Mutating a nanobody against an OsmC family peroxiredoxin

The target was an OsmC family peroxiredoxin from Myxococcota: MRPMELLLTSLAGCAAMDVVHILRKQREPLEDLRIEAEGDRKDATPAPFTRVHLRFVATGAVNPGKLERAVRLAVEKYCSVGSSLDPAIEVTHEAIREP

Starting nanobody, numbered sequentially: QVQLQESGGGLVQAGGSLRLSCAASGNIHGILLMGWYRQAPGKEREFVAGIYSGGRTEYADSVKGRFTISRDNAKNTVYLQMNSLKPEDTAVYYCAVYILRRGRTIEIKQYWGQGTQVTVSS

Predicted structure:
């Protein structure tokens, strides 16, 4: 796995753990969670990320509003990996519930 | 692929203690969280206690101070020490695990054991 892919994986994994934690405290019946991460890199050397997008896909009878809030909190406030990144990197997210 | 085997349930008088065990086996690389849930007849399954891979623990408010979760990493086994048991603790206790899988995406999947009965008589 390439180093920049490991960074995306670390960010996604960190945020996913926070989502699981938040939803469990709210008694939401989360079953599975999948995170797809994409990153855009500066056209330069070095080529750091300029933008990262995280797509969270959850299964279970989870309330969609609570899922969206859990993802927002995890990505924007609680994830230690995310907070360790250059704040100039645009990190975006979306939350999807699948049947 | 993942098997969870609970043990240690039984009948106990109020005020007594029990220790539950849950051993995980199979394709268990990537365990993030192991924990216990319980379900009383006619009620929804509820969270009891959990322990993260880094050692942090969490408890439902109804069991704080009475139950202790711990882990033996070498055996992939989690324990729930239940003290000062009350009739309200009567339920089937289920072990659950969240496992991180890495591939093209990050996936967290949940697995359940078959459950062990705990009955607390007054």

All structures and outcomes here were computed, so each verdict came from a prediction and not from an assay.

The first mutant carried Q110N in CDR3, where Gln110 lay against target Glu31 and made a backbone hydrogen bond to target Asp32. In predicted binding, the advantage went to the starting design, which remained the reference, meaning the best design so far. The mutant could not be placed reliably on the target. Asparagine keeps the amide but is one carbon shorter, so reach may have mattered.

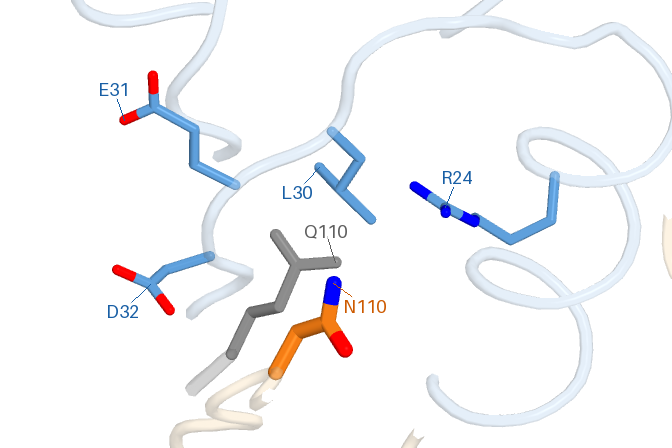
Q110N near target Leu30, Glu31 and Asp32, with the old side chain gray, the new one orange and target residues blue. Only one of the repeated predictions is pictured each time, with dashes for its possible hydrogen bonds; the discussion ignores those that don't recur across predictions.

E107D shortened a CDR3 glutamate that rested against target Arg34. This binder was predicted to outperform the reference, and the mutation was kept. Asp107 still touched that arginine, while binder Ile106 gained contact with target Gly13. The shorter acid may have let the loop settle closer while keeping a negative charge beside a positive one.

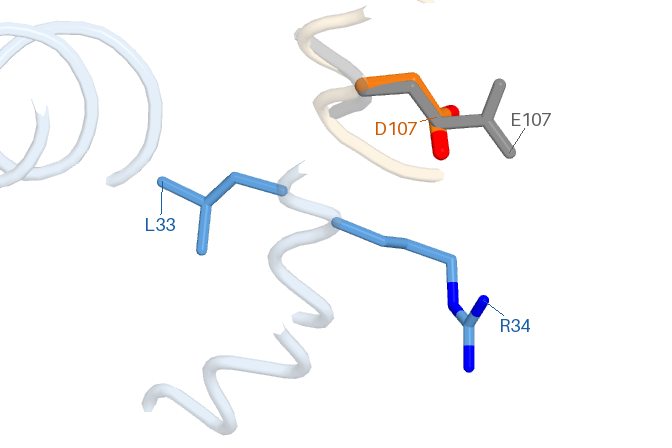
E107D beside target Leu33 and Arg34.

E58K reversed the charge of a CDR2 glutamate that hydrogen-bonded to target His21 and formed a salt bridge with target Arg24. The computed consequence for binding was a large loss. No dependable complex emerged, plausibly because lysine turned an attraction to the arginine into repulsion.

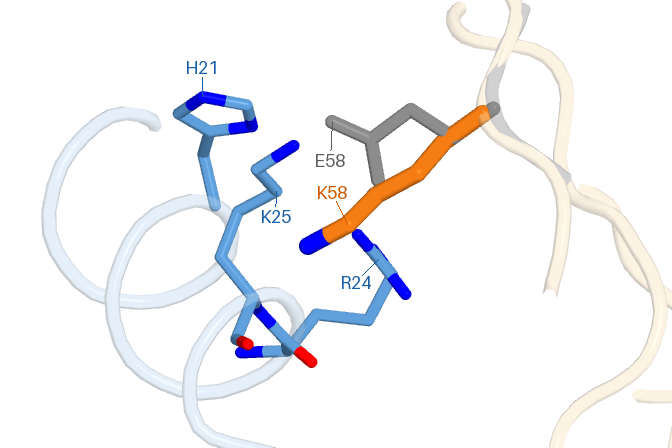
E58K laid onto the earlier design's pose, near target His21, Arg24 and Lys25.

T105I/Q110R changed two CDR3 residues: Thr105, which touched target Arg34 and Glu36, and Gln110, beside target Glu31 and Asp32. The prediction favored the reference by a wide margin. With both mutations made together and no trustworthy structure to inspect, neither could be singled out.

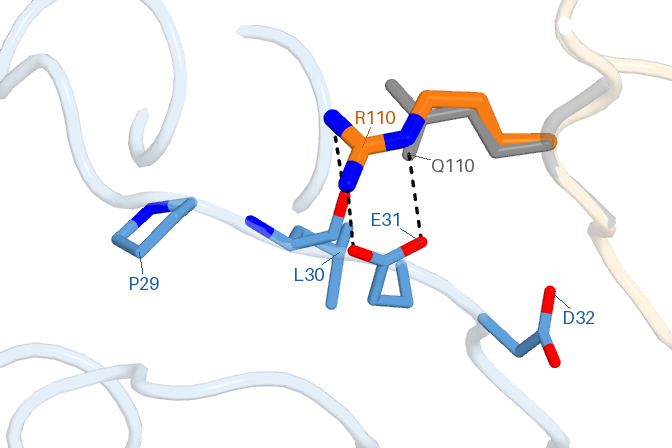
Q110R beside target Pro29, Leu30, Glu31 and Asp32.

I108V trimmed a CDR3 isoleucine that contacted target Ala16, Val20 and Leu33. The resulting binder beat the reference in modelled binding and replaced it. Val108 kept the main-chain hydrogen bond to target Leu33 but gave up the packing, so the contacts did not explain the gain. Perhaps a smaller side chain eased pairing with the target strand.

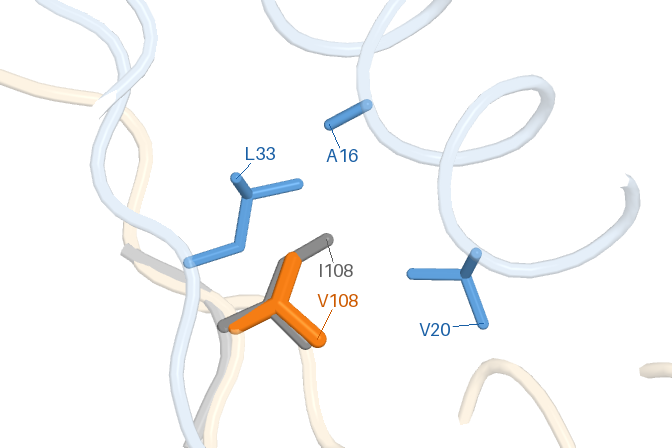
I108V among target Ala16, Val20 and Leu33.

L33T/Y98H altered binder Leu33 in CDR1, which only grazed target Val20 and Arg24, and Tyr98 in CDR3, which touched target Val20 and Leu30 and hydrogen-bonded to the latter's backbone. It made essentially no difference to predicted binding, and the reference stayed. Thr33 hydrogen-bonded to target Arg24, and His98 to the backbone of target Leu30 and Glu31. Binder Glu58 gained a salt bridge to target Arg27 but lost its bond to target His21. The new polar contacts may have roughly offset the lost packing.

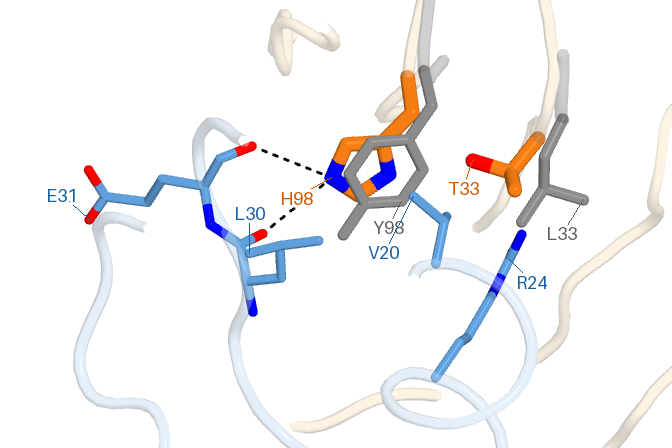
L33T/Y98H with target Val20, Arg24, Leu30 and Glu31.

T105V swapped a hydroxyl for a methyl on a residue lying against target Arg34, Ile35 and Glu36. The reference held the advantage in computed binding. Val105 touched only the two charged residues, and binder Asp107 came away from target Arg34. Since valine and threonine are similar in shape, the hydroxyl probably suited this polar surface better.

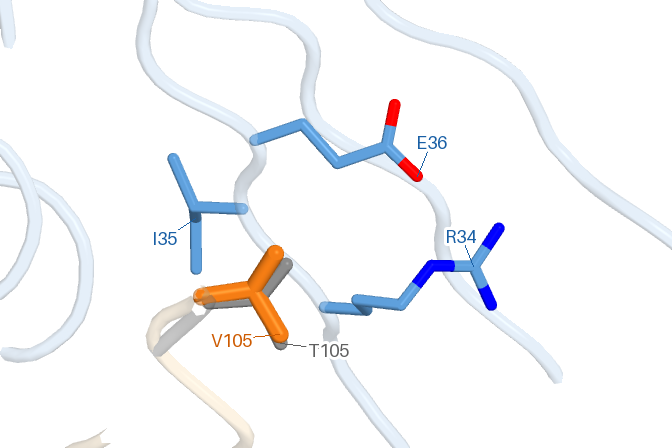
T105V against target Arg34, Ile35 and Glu36.

L32I/K109V changed CDR1 Leu32, which sat on target Met17 and Val20, and CDR3 Lys109, which formed a salt bridge with target Asp32. This binder was predicted to fall far short of the reference. Ile32 retained only the methionine contact, and Val109 hardly reached the aspartate. Losing the charge pair was a plausible cause, although the two mutations were not separated.

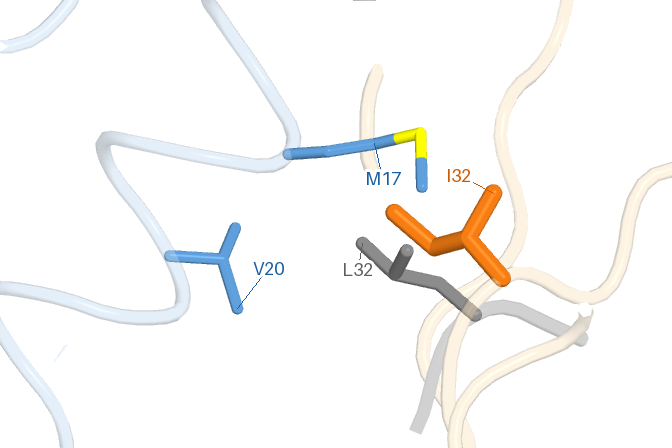
L32I beside target Met17 and Val20.

L32W put a large aromatic ring where leucine had met target Met17 and Val20. The expected effect on complex formation was a heavy loss. Trp32 kept both contacts, but binder Tyr98 lost its packing and hydrogen bond with target Leu30, and binder Gln110 left target Glu31. Despite some new contacts nearby, the bulk seemed to lever that part of CDR3 away.

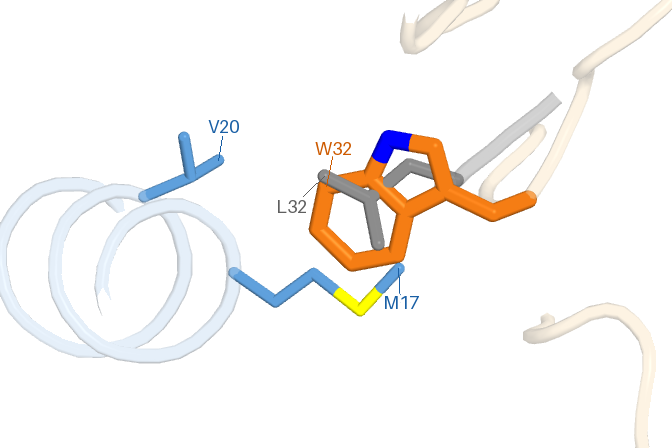
L32W against target Met17 and Val20.

T105E placed an acid where threonine touched target Arg34, Ile35 and Glu36. Against the reference, it came off worse in the prediction. Glu105 formed a salt bridge with the arginine but also sat close to the target glutamate, and binder Asp107 again lost its arginine contact. Repulsion and the disturbed neighbor probably outweighed the new pairing.

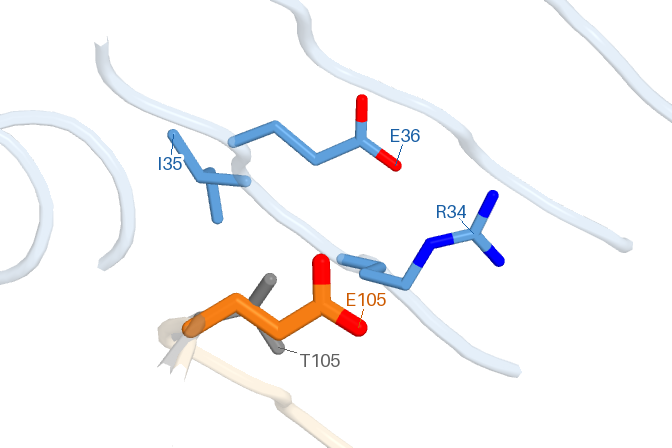
T105E beside target Arg34, Ile35 and Glu36.

Q110Y replaced the glutamine resting on target Glu31 with an aromatic residue. This binder badly underperformed the reference in modelled binding. Its placement was too uncertain for contacts to be read. Taken with the asparagine result, it suggested a site particular about side-chain size and shape.

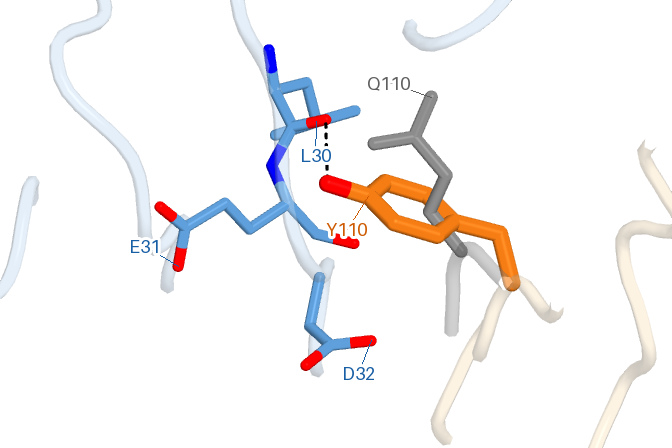
Q110Y near target Leu30, Glu31 and Asp32.

G103H/Q110V changed CDR3 Gly103, which brushed target Met1 and Thr9, along with the same glutamine on target Glu31. The consequence was a large drop in predicted binding, with no well-defined complex. The loop may have needed glycine's flexibility, glutamine's polar reach, or both.

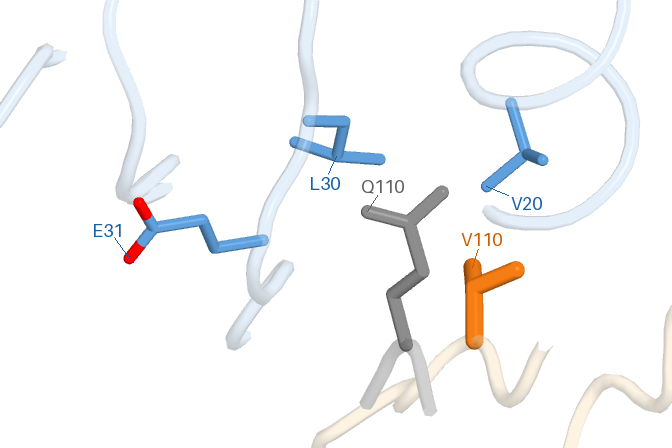
Q110V near target Val20, Leu30 and Glu31.

L33I moved the branch point of the CDR1 leucine that skimmed target Val20 and Arg24. The computed comparison went to the reference. Ile33 pressed against the arginine, and binder Tyr37 gained a hydrogen bond to it, but binder Leu32 and Tyr98 both lost contact with target Val20. Uncovering that hydrophobic spot likely cost more than was gained.

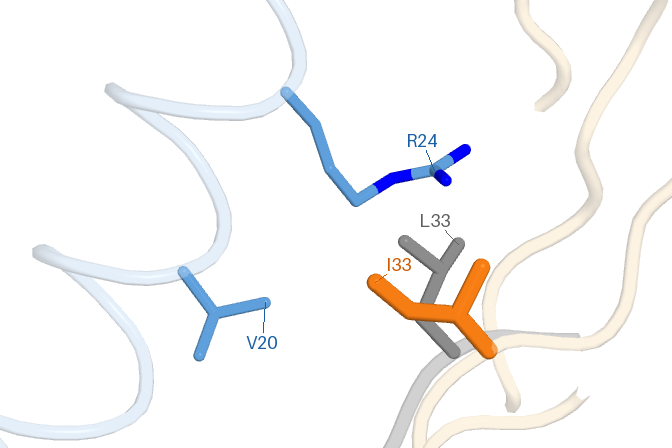
L33I beside target Val20 and Arg24.

Y98L removed the tyrosine that covered target Val20 and Leu30 and bonded to the latter's backbone. This binder was expected to bind far less well than the reference, and no reliable arrangement was found for it. Leucine lacks both the ring and the side-chain hydrogen bonding shared by tyrosine and histidine, which may be why.

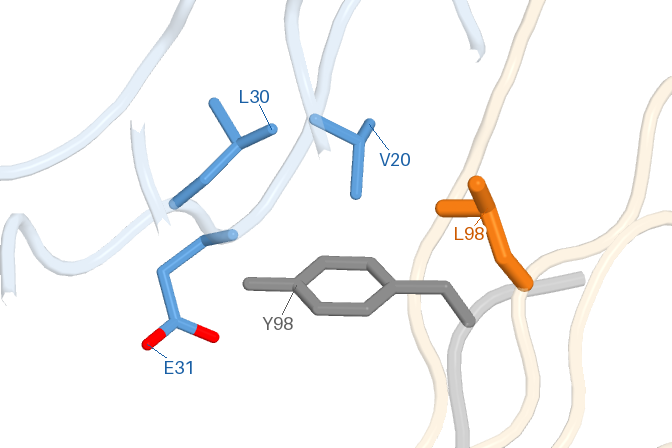
Y98L near target Val20, Leu30 and Glu31.

Y52F took the hydroxyl off a CDR2 tyrosine that leaned on target His21 and hydrogen-bonded to it. The result was a loss in predicted binding. Phe52 kept the packing, but neither it nor binder Glu58 hydrogen-bonded to the histidine. In this background, apparently nothing made up for those bonds.

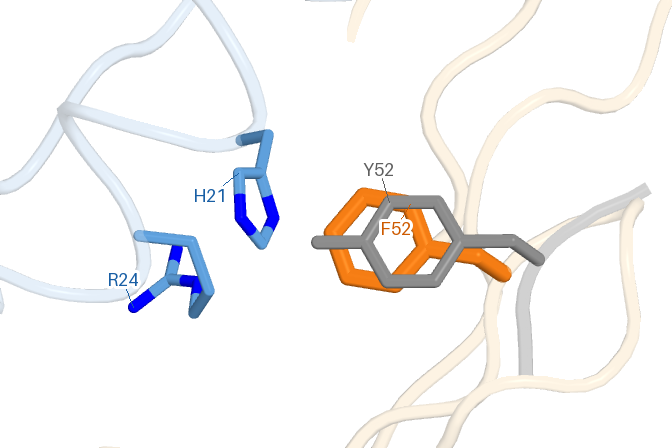
Y52F beside target His21 and Arg24.

I106L reshaped a CDR3 residue nestled among target Thr9, Ala12, Gly13 and Ile35, with a main-chain hydrogen bond to the last of these. The reference had a large advantage in modelled binding. The mutant had no credible bound structure. As the two side chains are isomers, the pocket probably depended on isoleucine's shape, and its beta branching may also have favored strand pairing.

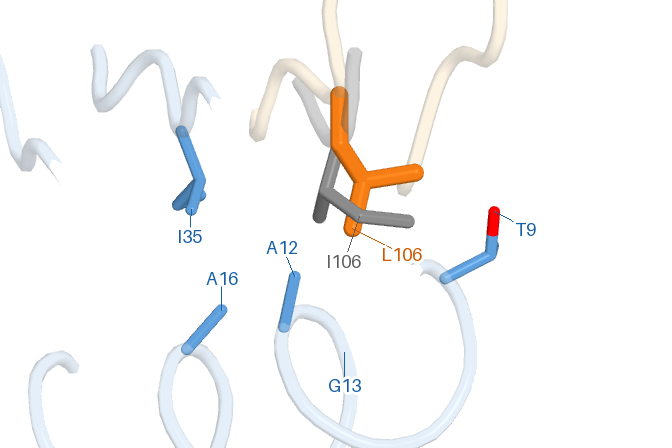
I106L among target Thr9, Ala12, Gly13, Ala16 and Ile35.

L32I/L100I changed the leucine on target Met17 and Val20 and a CDR3 leucine in light contact with target Gly13, Ala16 and Met17. This binder surpassed the reference in predicted binding, and both mutations were carried forward. Ile32 kept both partners, Ile100 remained peripheral, and binder Val108 gained contact with target Val20. A snugger hydrophobic fit may have outweighed binder Arg56 approaching the like-charged target Lys25 and binder Glu58 losing its bond to target His21. The result also made K109V the likelier culprit in L32I/K109V.

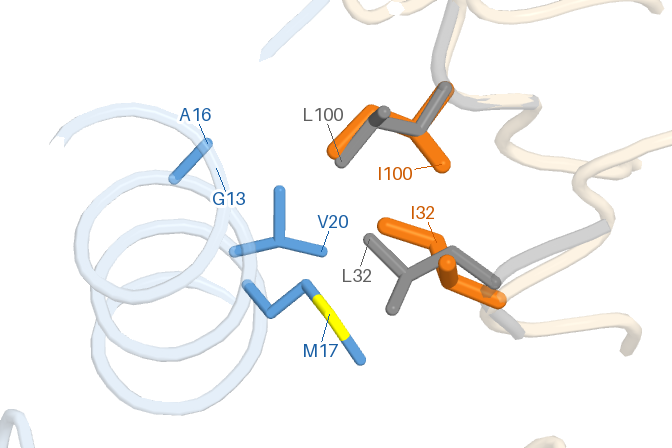
L32I/L100I with target Gly13, Ala16, Met17 and Val20.

L33D/Y52F/E58D changed three binder residues facing a target helix. Leu33 by then lay against target Arg24, Glu58 formed a salt bridge with that arginine, and Tyr52 touched and hydrogen-bonded to target His21. The computed consequence for binding was a gain, and all three mutations were kept. Asp33 took over the salt bridge to target Arg24, Phe52 lay against target His21 and Arg24, and Asp58 paired with target Arg27, to which binder Tyr59 added a backbone hydrogen bond. Giving each arginine its own acid may have driven the gain, though no single mutation could be credited, and Y52F alone had been unfavorable.

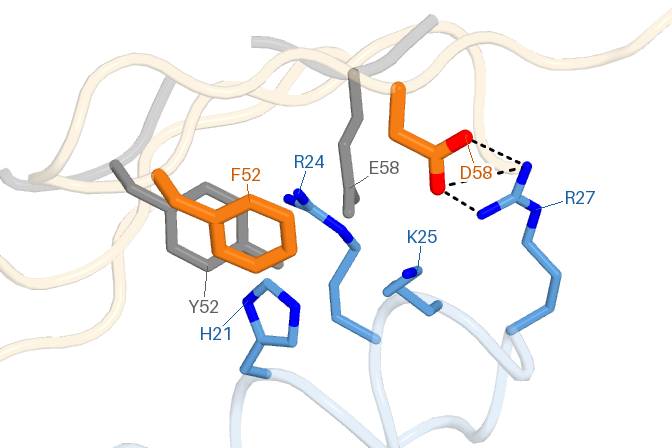
Y52F/E58D with target His21, Arg24, Lys25 and Arg27.

The best design overall carried L32I/L33D/Y52F/E58D/L100I/E107D/I108V. It had a confidently modelled interface and was predicted to bind far better than the starting nanobody.

Its sequence: QVQLQESGGGLVQAGGSLRLSCAASGNIHGIIDMGWYRQAPGKEREFVAGIFSGGRTDYADSVKGRFTISRDNAKNTVYLQMNSLKPEDTAVYYCAVYIIRRGRTIDVKQYWGQGTQVTVSS

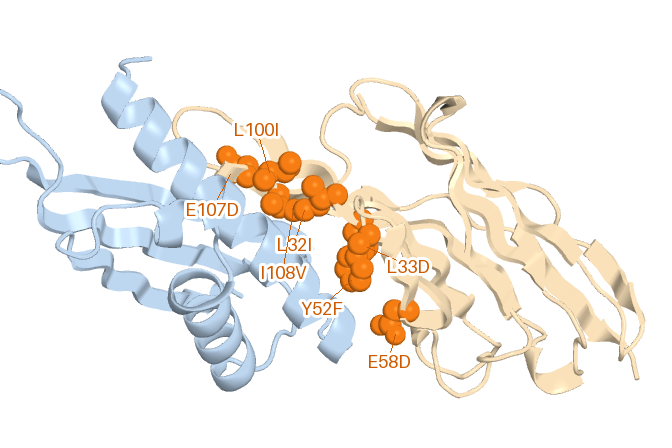
The final complex, with the target pale blue, the binder pale orange and side chains that differ from the start as orange spheres.

Overall, the predictions favored a CDR3 running along the target strand from Glu31 to Glu36, held by main-chain hydrogen bonds from binder positions 106, 108 and 110. They preferred isoleucine at 106, the smaller valine at 108, a small polar threonine at 105 and a short acid at 107. Every mutant that replaced binder Gln110 fared worse, and Lys109 beside target Asp32 looked worth keeping, on weaker evidence.

On the helical surface, they favored medium-sized aliphatic residues at binder positions 32 and 100, facing target Gly13, Met17 and Val20, and a ring at 98 able to hydrogen-bond to the backbone of target Leu30. Acids at binder positions 33 and 58 suited target Arg24 and Arg27, with an aromatic at 52 against target His21. Phenylalanine there was favored only alongside the two aspartates.

The changes to avoid, by these predictions, were a positive charge at binder position 58, tryptophan's bulk at 32, leucine at 98 or 106, valine or glutamate at 105, and isoleucine at 33.